Side-chain swaps in an antibody Fv against a PepSY domain-containing protein

The target is a PepSY domain-containing protein from Hyphomicrobiales.

Target sequence: MASPTCTKEPQEKWLSEETMKQQIAEMGFKNIKVFKKTTSGCYEIYGYNKDGKKAEVYFNPVTGEIVENNVD

Starting Fv, numbered sequentially along each chain: VH: EVQLVESGGGLVQPGGSLRLSCAASEFTDSDYAMSWVRQAPGKGLEWVSVIQLDVNIYYADSVKGRFTISRDSSKNTLYLQMNSLRAEDTAVYYCARVGYYDAFEYWGQGTLVTVSS VL: DIQMTQPPSPLFASVGDRVTITCRASQSIYEFLAWYQQKPGKAPKLLIYKADELESGVPSRFSGSGSETEFTLTISSLQPDDFATYYCQQTYDLLFTFGQGTKVEIK

Modelled complex:
């Protein structure tokens, strides 16, 4: 299954990694193991959500909104 | 069946220019990131460039400023414009479709570029 | 740039051998590693993505393991079709890089 497409906007319009990480923490995500840009136009994290469950989450890097949230 | 067919390779002198094409079939190329990878004779794989959907473009340092990746979605075709060619650019050039976890899922069979005086 | 290092080639083996090929990254790439097989005159073929996920249609004798900076491709029982060159690639950073390849040759 292909990774989700998050944005087609140029990277100059993306939130900085620092700002995105602050917003991710404010949402309650913890113990972030992975933080990367994807070729499908996302910020991707692997870590734990506020309920303590493992999550793989894709964010729209322009808006900071969750596009896909895979929880185990 | 997904297919990628490269074309446009040939013999060119140093300082010359060449445009490579990669025709995609059985998928819409603008729905995927696409990449160029080259391999000098007898050598390993060297990543050249990636185009993320239609807007974000990255280049290897060795080609930055000389090569331009682009695509024409109306023709389902990826391009590599190569300017100011050097002998070290001699290689087979592959195009590839980027997929799960940014691995390169499908590859064309390559087109040979020879840069020699 | 993230440098990917494979030990020097070639690696000599016989049909039926268990073959392991290693790959090291110059910094953590977590699980974002792919393995490719290439035969002379042919395009590379994806074997493994995300360090240990087998691509569709790839024989189960191939497996991948590792994380962070050290990774292994294993062929559990080498077949005649497996004599080839194997490349690792980091897919963590979008400035992609490959290892230099490990050629598996008949002993």
């Amino acid at each position: 299954m292909a990774s989700p497409t998050c944005t087609k906007e140029p990277q100059e319009k993306w939130l900085s990694e620092e700002t995105m990480k602050q917003q991710i923490a404010e949402m309650g995500f913890k113990n972030i193991k992975v933080f990367k840009k994807t070729t499908s136009g996302c910020y991707e994290i692997y870590g734990y959500n506020k309920d303590g469950k493992k999550a793989e989450v894709y964010f729209n890097p322009v808006t900071g909104e969750i596009v896909e949230n895979n929880v185990d | 069946e997904v297919q990628l067919v490269e074309s446009g390779g040939g013999l060119v002198q140093p300082g010359g220019s060449l445009r490579l094409s990669c025709a995609a079939s059985e998928f819409t190329d603008s729905d995927y990131a696409m990449s160029w990878v080259r391999q000098a004779p007898g050598k390993g794989l060297e990543w050249v460039s990636v185009i993320q959907l239609d807007v974000n473009i990255y280049y290897a340092d060795s080609v930055k400023g000389r090569f331009t990746i682009s695509r024409d979605s109306s023709k389902n075709t990826l391009y590599l414009q190569m300017n100011s060619l050097r002998a070290e650019d001699t290689a087979v050039y592959y195009c590839a479709r980027v997929g799960y976890y940014d691995a390169f899922e499908y590859w064309g069979q390559g087109t040979l570029v020879t840069v020699s005086s | 740039d993230i440098q990917m290092t494979q030990p020097p080639s070639p690696l000599f083996a016989s049909v039926g051998d268990r073959v392991t090929i290693t790959c090291r990254a110059s910094q953590s790439i977590y699980e974002f590693l792919a393995w490719y097989q290439q035969k002379p005159g042919k395009a590379p073929k994806l074997l493994i993505y995300k360090a240990d996920e087998l691509e569709s249609g790839v024989p189960s004798r191939f497996s991948g393991s590792g994380s962070e900076t050290e990774f292994t491709l294993t062929i559990s029982s080498l077949q005649p079709d497996d004599f080839a060159t194997y490349y690792c690639q980091q897919t963590y950073d979008l400035l992609f890089t490959f290892g230099q390849g490990t050629k598996v040759e008949i002993k």

All structures and changes in binding here are computed, not measured.

The first variant is heavy-chain S30N+D102R. S30 grazes target K8, while D102 salt-bridges target K36 and hydrogen-bonds to T39. Here the pair sharply lowers predicted binding. No reliable pose emerges, but arginine plausibly repels K36.

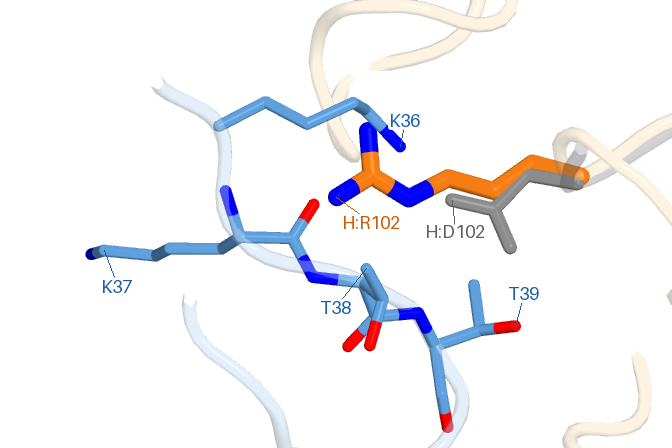
Heavy-chain D102R overlaid on the earlier pose near target K36 and T39, with the old side chain gray, the new orange and the target blue. In every panel, a dashed line is a polar contact in that particular model; the description keeps to bonds found in a majority of the models.

Heavy-chain Y58H comes with light-chain Y30F+F32W+Y92F. Y58 hydrogen-bonds to target Q11, and the light-chain rings cover target K33 to K36 and E44. The predicted call is greatly reduced binding. The modelled pose is too uncertain to show which swap is responsible.

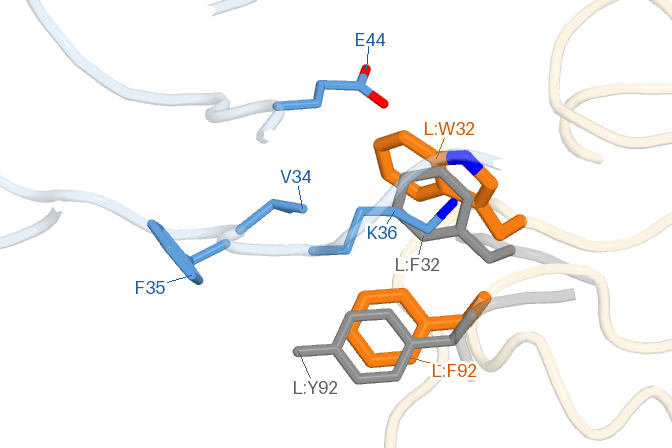
Light-chain F32W+Y92F near target V34, F35, K36 and E44.

Heavy-chain Y100V plus light-chain Y92A replaces tyrosines that hydrogen-bond to the target backbone, the first at M1 and A2, the second at F35. This binder is a weaker predicted hit than the working design, still the starting Fv. V100 keeps touching M1 and A2, and A92 only brushes target K36. Lost aromatic surface may be the cost.

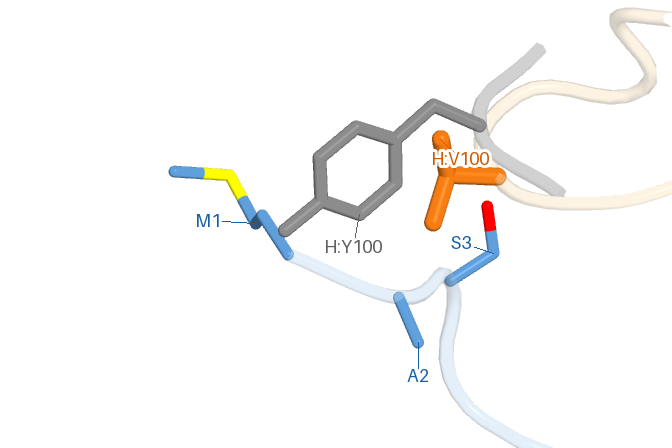
Heavy-chain Y100V beside target M1, A2 and S3.

Heavy-chain Y101W+D102N changes the residue bonded to target E56 and the one holding target K36 and T39. The swaps are predicted to be highly detrimental to binding. No dependable pose results, though losing the charge opposite K36 is a likely contributor.

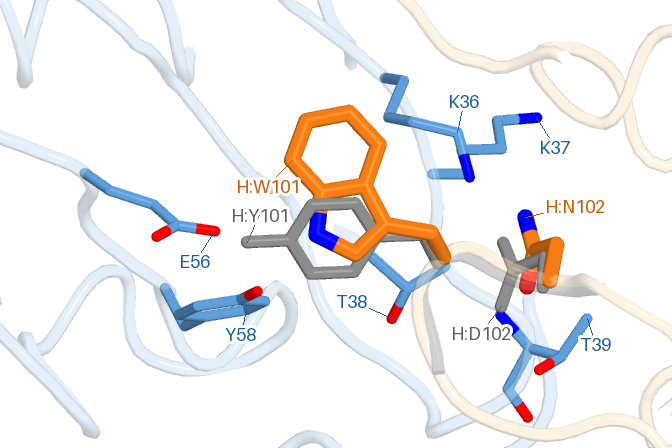
Heavy-chain Y101W+D102N overlaid on the earlier pose near target K36, T39 and E56.

Heavy-chain Y100F plus light-chain F32K alters the tyrosine at target M1 and A2 and the ring lying against target V34, K36 and E44. Under these swaps, predicted affinity goes up, and both enter the working design. F100 touches target M1 and P4, while K32 salt-bridges target E44 and E56. Matching that acidic patch probably helps, although neither swap is tested alone.

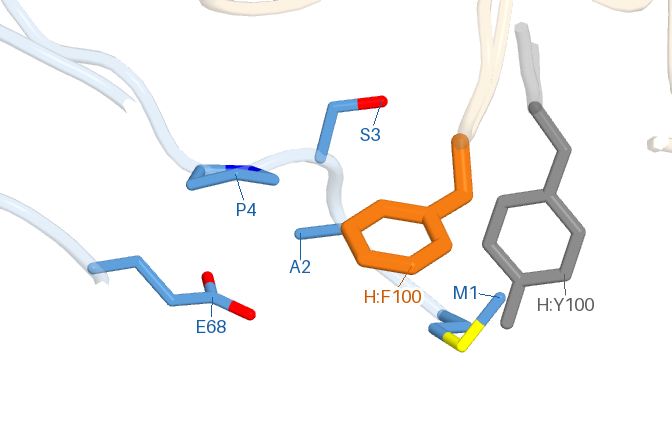
Heavy-chain Y100F near target M1, A2 and P4.

Heavy-chain Q52A+L53V+D102E comes with light-chain E53R. Q52 contacts target T7 and T39, L53 meets target K8, and D102 holds target K36, T38 and T39; E53 has no steady partner. The variant is classed as strongly affinity-enhancing in the prediction, and all four swaps are carried forward.

The pose shifts. Heavy-chain A52 stays against target T39, and V53 touches target T5 and S40 while bonding backbone to backbone with T39. Heavy-chain E102 keeps the salt bridge and hydrogen bonds, and light-chain R53 only skims target N70. Smaller side chains at 52 and 53 and a longer acid may together let the Fv seat better.

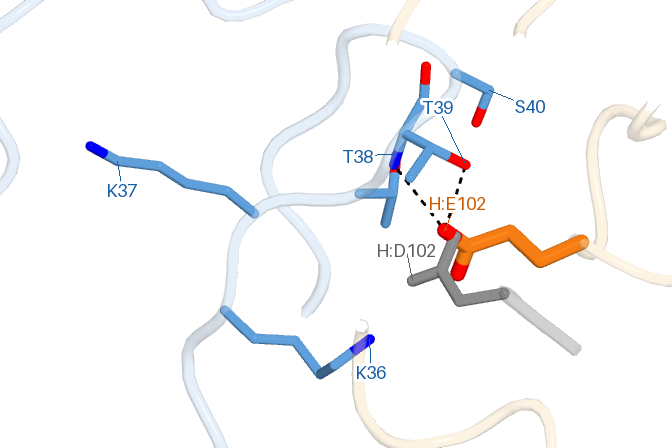
Heavy-chain D102E beside target K36, T38 and T39.

Next is heavy-chain Y101E+E102D. Y101 now lies against target Y58 and hydrogen-bonds to E68, while E102 holds target K36 and T39. Here the pair lowers modelled binding steeply. The pose moves, with D102 keeping the salt bridge but E101 landing near target E44 and E56. Repulsion and the lost ring are likely causes.

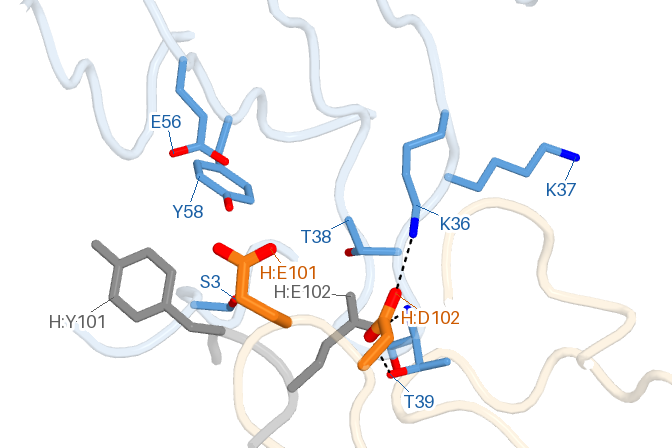
Heavy-chain Y101E+E102D near target S3, K36, T39 and E56.

In heavy-chain Y32N+N56S+F100R+E102N, the outgoing Y32 touches target P4, N56 bonds to target Q11, and E102 pairs with target K36. F100 by now fills a largely nonpolar target pocket of P4, T5, C6, C42, Y58, V67 and E68. The prediction is much reduced binding. N32 and S56 make only glancing contact, R100 leaves the pocket for target S3, and N102 bonds to target T39 without a salt bridge. The last two changes probably matter most.

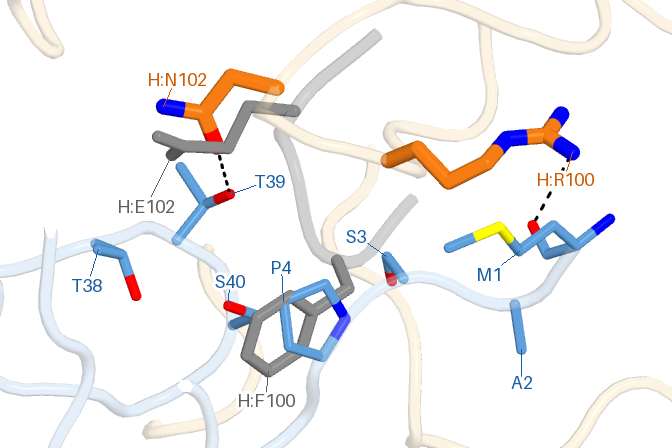
Heavy-chain F100R+E102N near target S3, P4 and T39.

Heavy-chain D54T plus light-chain Y30M replaces an aspartate that bonds to target Q11 and touches W14, and a tyrosine resting on target V34 and Y46. This binder is a weaker predicted hit than the working design. M30 keeps the same neighbors, but T54 retains only W14, which suggests the Q11 bond is useful.

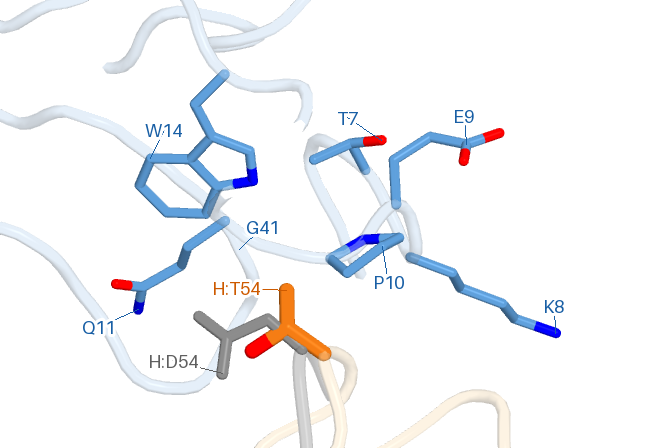
Heavy-chain D54T near target K8, Q11 and W14.

Heavy-chain V53I+Y101Q joins light-chain K50Q+Y92H. V53 meets target T5 and S40, Y101 meets target Y58 and E68, K50 salt-bridges target E56, and Y92 covers target V34. The set is predicted to be very detrimental to binding. I53 trades T5 for K8, Q101 bonds to target S3, E56 and Y58, Q50 loses the salt bridge, and H92 leaves V34. The new hydrogen bonds apparently cannot replace the lost charge and packing.

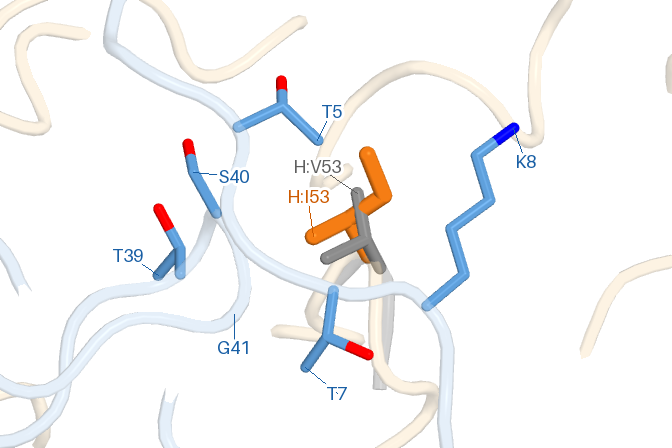
Heavy-chain V53I near target T5, K8 and S40.

Heavy-chain Y101G plus light-chain Y30I removes one ring from target Y58 and E68 and another from target V34 and Y46. Under these swaps, computed affinity goes far down. The pose shifts, and I30 keeps both neighbors while G101 has no lasting contact. The missing side chain at 101, and perhaps a looser loop, is the likelier cause.

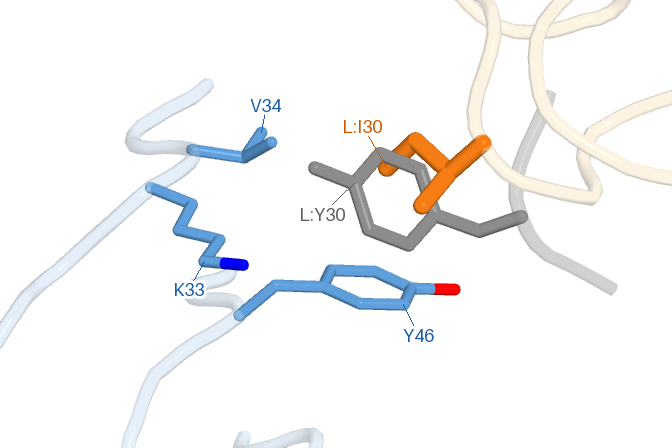
Light-chain Y30I near target K33, V34 and Y46.

Heavy-chain N56K+F100V+Y101M plus light-chain Y30I changes the residues that meet, in order, target Q11, the pocket, Y58 with E68, and V34 with Y46. Its predicted classification is strongly affinity-reducing. K56 touches Q11 without a hydrogen bond and I30 keeps its contacts, while V100 and M101 end up at target A2 and S3. Hydrophobicity alone seems insufficient to replace those two rings.

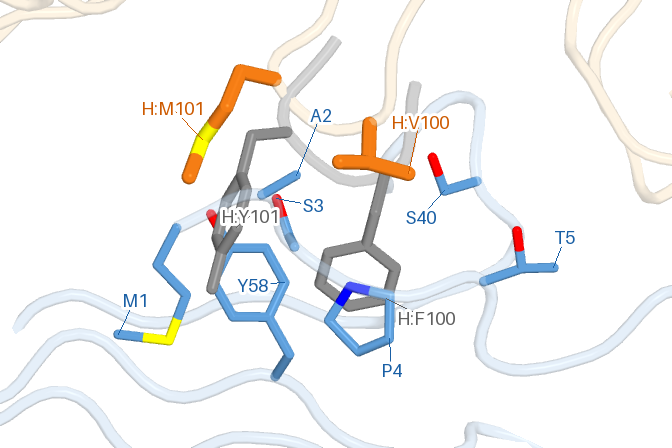
Heavy-chain F100V+Y101M near target A2, S3, P4 and Y58.

Heavy-chain N56S plus light-chain Y92F changes an asparagine bonded to target Q11 and a tyrosine that covers target V34 and bonds through its backbone to K36. Here the pair raises predicted binding and joins the working design. S56 keeps the Q11 bond, F92 adds packing against K36, and light-chain F96 gains contact with target T39. Closer packing may explain the gain. Both swaps appear earlier in losing variants, so a set's result need not apply to each member.

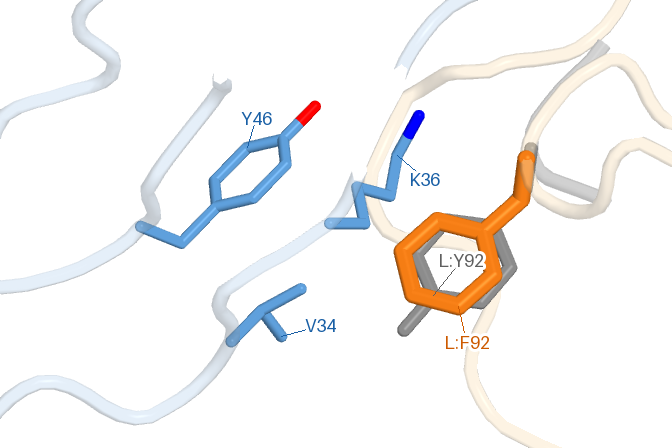
Light-chain Y92F near target V34, K36 and Y46.

Heavy-chain V53L+F100G+E102D comes with light-chain K32F. V53 touches target T5 and S40, F100 fills the pocket, E102 pairs with target K36, and K32 bridges target E44 and E56. The predicted call is far weaker binding. L53 and D102 keep the main contacts, but G100 vacates the pocket and F32 cannot form salt bridges, which probably accounts for the drop.

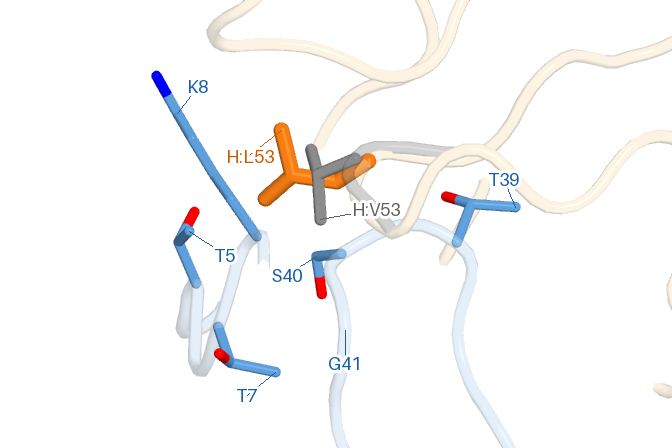
Heavy-chain V53L near target T5, K8, T39 and S40.

Heavy-chain D31S+F100Y+Y101Q plus light-chain Y30W alters a salt bridge to target K8, the pocket ring, and the tyrosines on target E68 and V34. This binder is a weaker predicted hit than the working design. S31 hydrogen-bonds to K8, Q101 bonds to target Y58, and W30 adds target K33. Y100 bonds to E68 but loses the pocket packing, and heavy-chain E102 loses its salt bridge. The added hydroxyl may suit the pocket poorly.

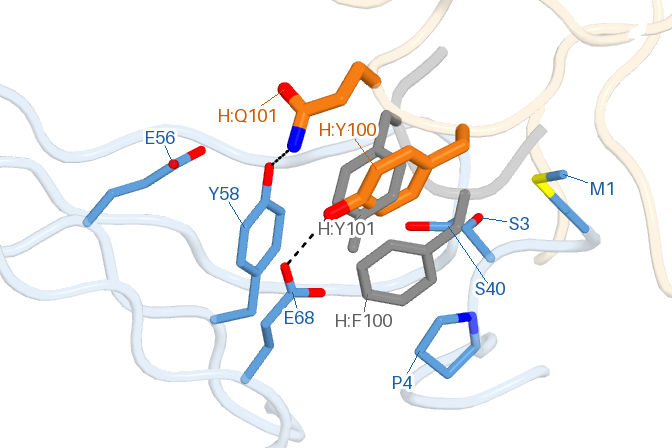
Heavy-chain F100Y+Y101Q near target S3, Y58 and E68.

Light-chain E31D+F92L changes a glutamate that bonds to and leans on target Y46, and the ring over target V34 and K36. The pair is predicted to be detrimental to binding. D31 keeps the Y46 bond and L92 the backbone bond to K36, but both lose their packing, probably because they are smaller.

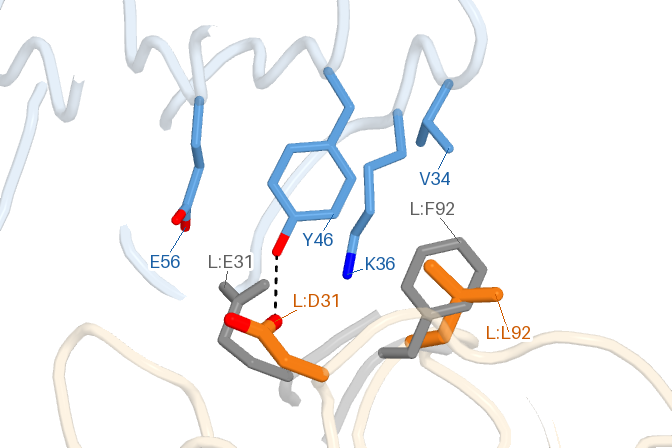
Light-chain E31D+F92L near target V34, K36, Y46 and E56.

The best design carries heavy-chain Q52A+L53V+N56S+Y100F+D102E and light-chain F32K+E53R+Y92F. It is predicted to bind far better than the start, with a confidently modelled interface.

Final sequence: VH: EVQLVESGGGLVQPGGSLRLSCAASEFTDSDYAMSWVRQAPGKGLEWVSVIAVDVSIYYADSVKGRFTISRDSSKNTLYLQMNSLRAEDTAVYYCARVGFYEAFEYWGQGTLVTVSS VL: DIQMTQPPSPLFASVGDRVTITCRASQSIYEKLAWYQQKPGKAPKLLIYKADRLESGVPSRFSGSGSETEFTLTISSLQPDDFATYYCQQTFDLLFTFGQGTKVEIK

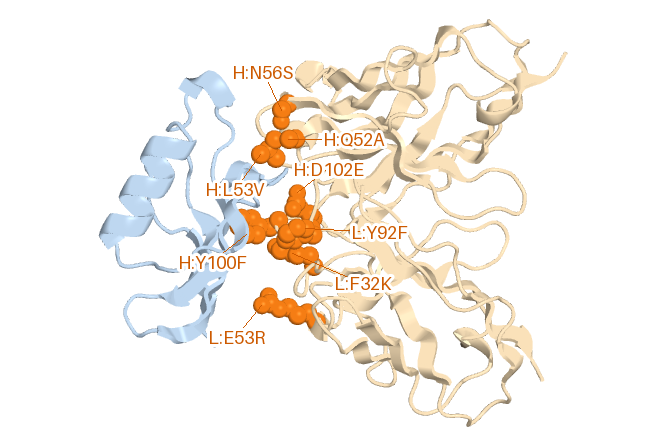
The final complex, with the target pale blue, the binder pale orange and side chains that differ from the start as orange spheres.

Against this target, the predictions favor an interface built on three adjacent heavy-chain residues: phenylalanine at 100 in the pocket around target P4, C6, C42, Y58 and V67, tyrosine at 101 against target Y58 and E68, and an acid at 102 holding target K36 and T39. The best design uses glutamate there, though no variant isolates it from aspartate. Small heavy-chain residues at 52 and 53 suit target T39 and S40, and hydrogen-bonding ones at 54 and 56 suit target Q11.

On the light chain, the predictions favor lysines at 32 and 50 facing the target's E44 and E56 patch, and phenylalanine at 92 over target V34 and K36. They disfavor variants that remove those charges, neutralize or reverse heavy-chain 102, put an acid at heavy-chain 101, or give up the rings at heavy-chain 100 and 101 or light-chain 92. Every variant combines swaps, so these preferences for single positions remain inferences.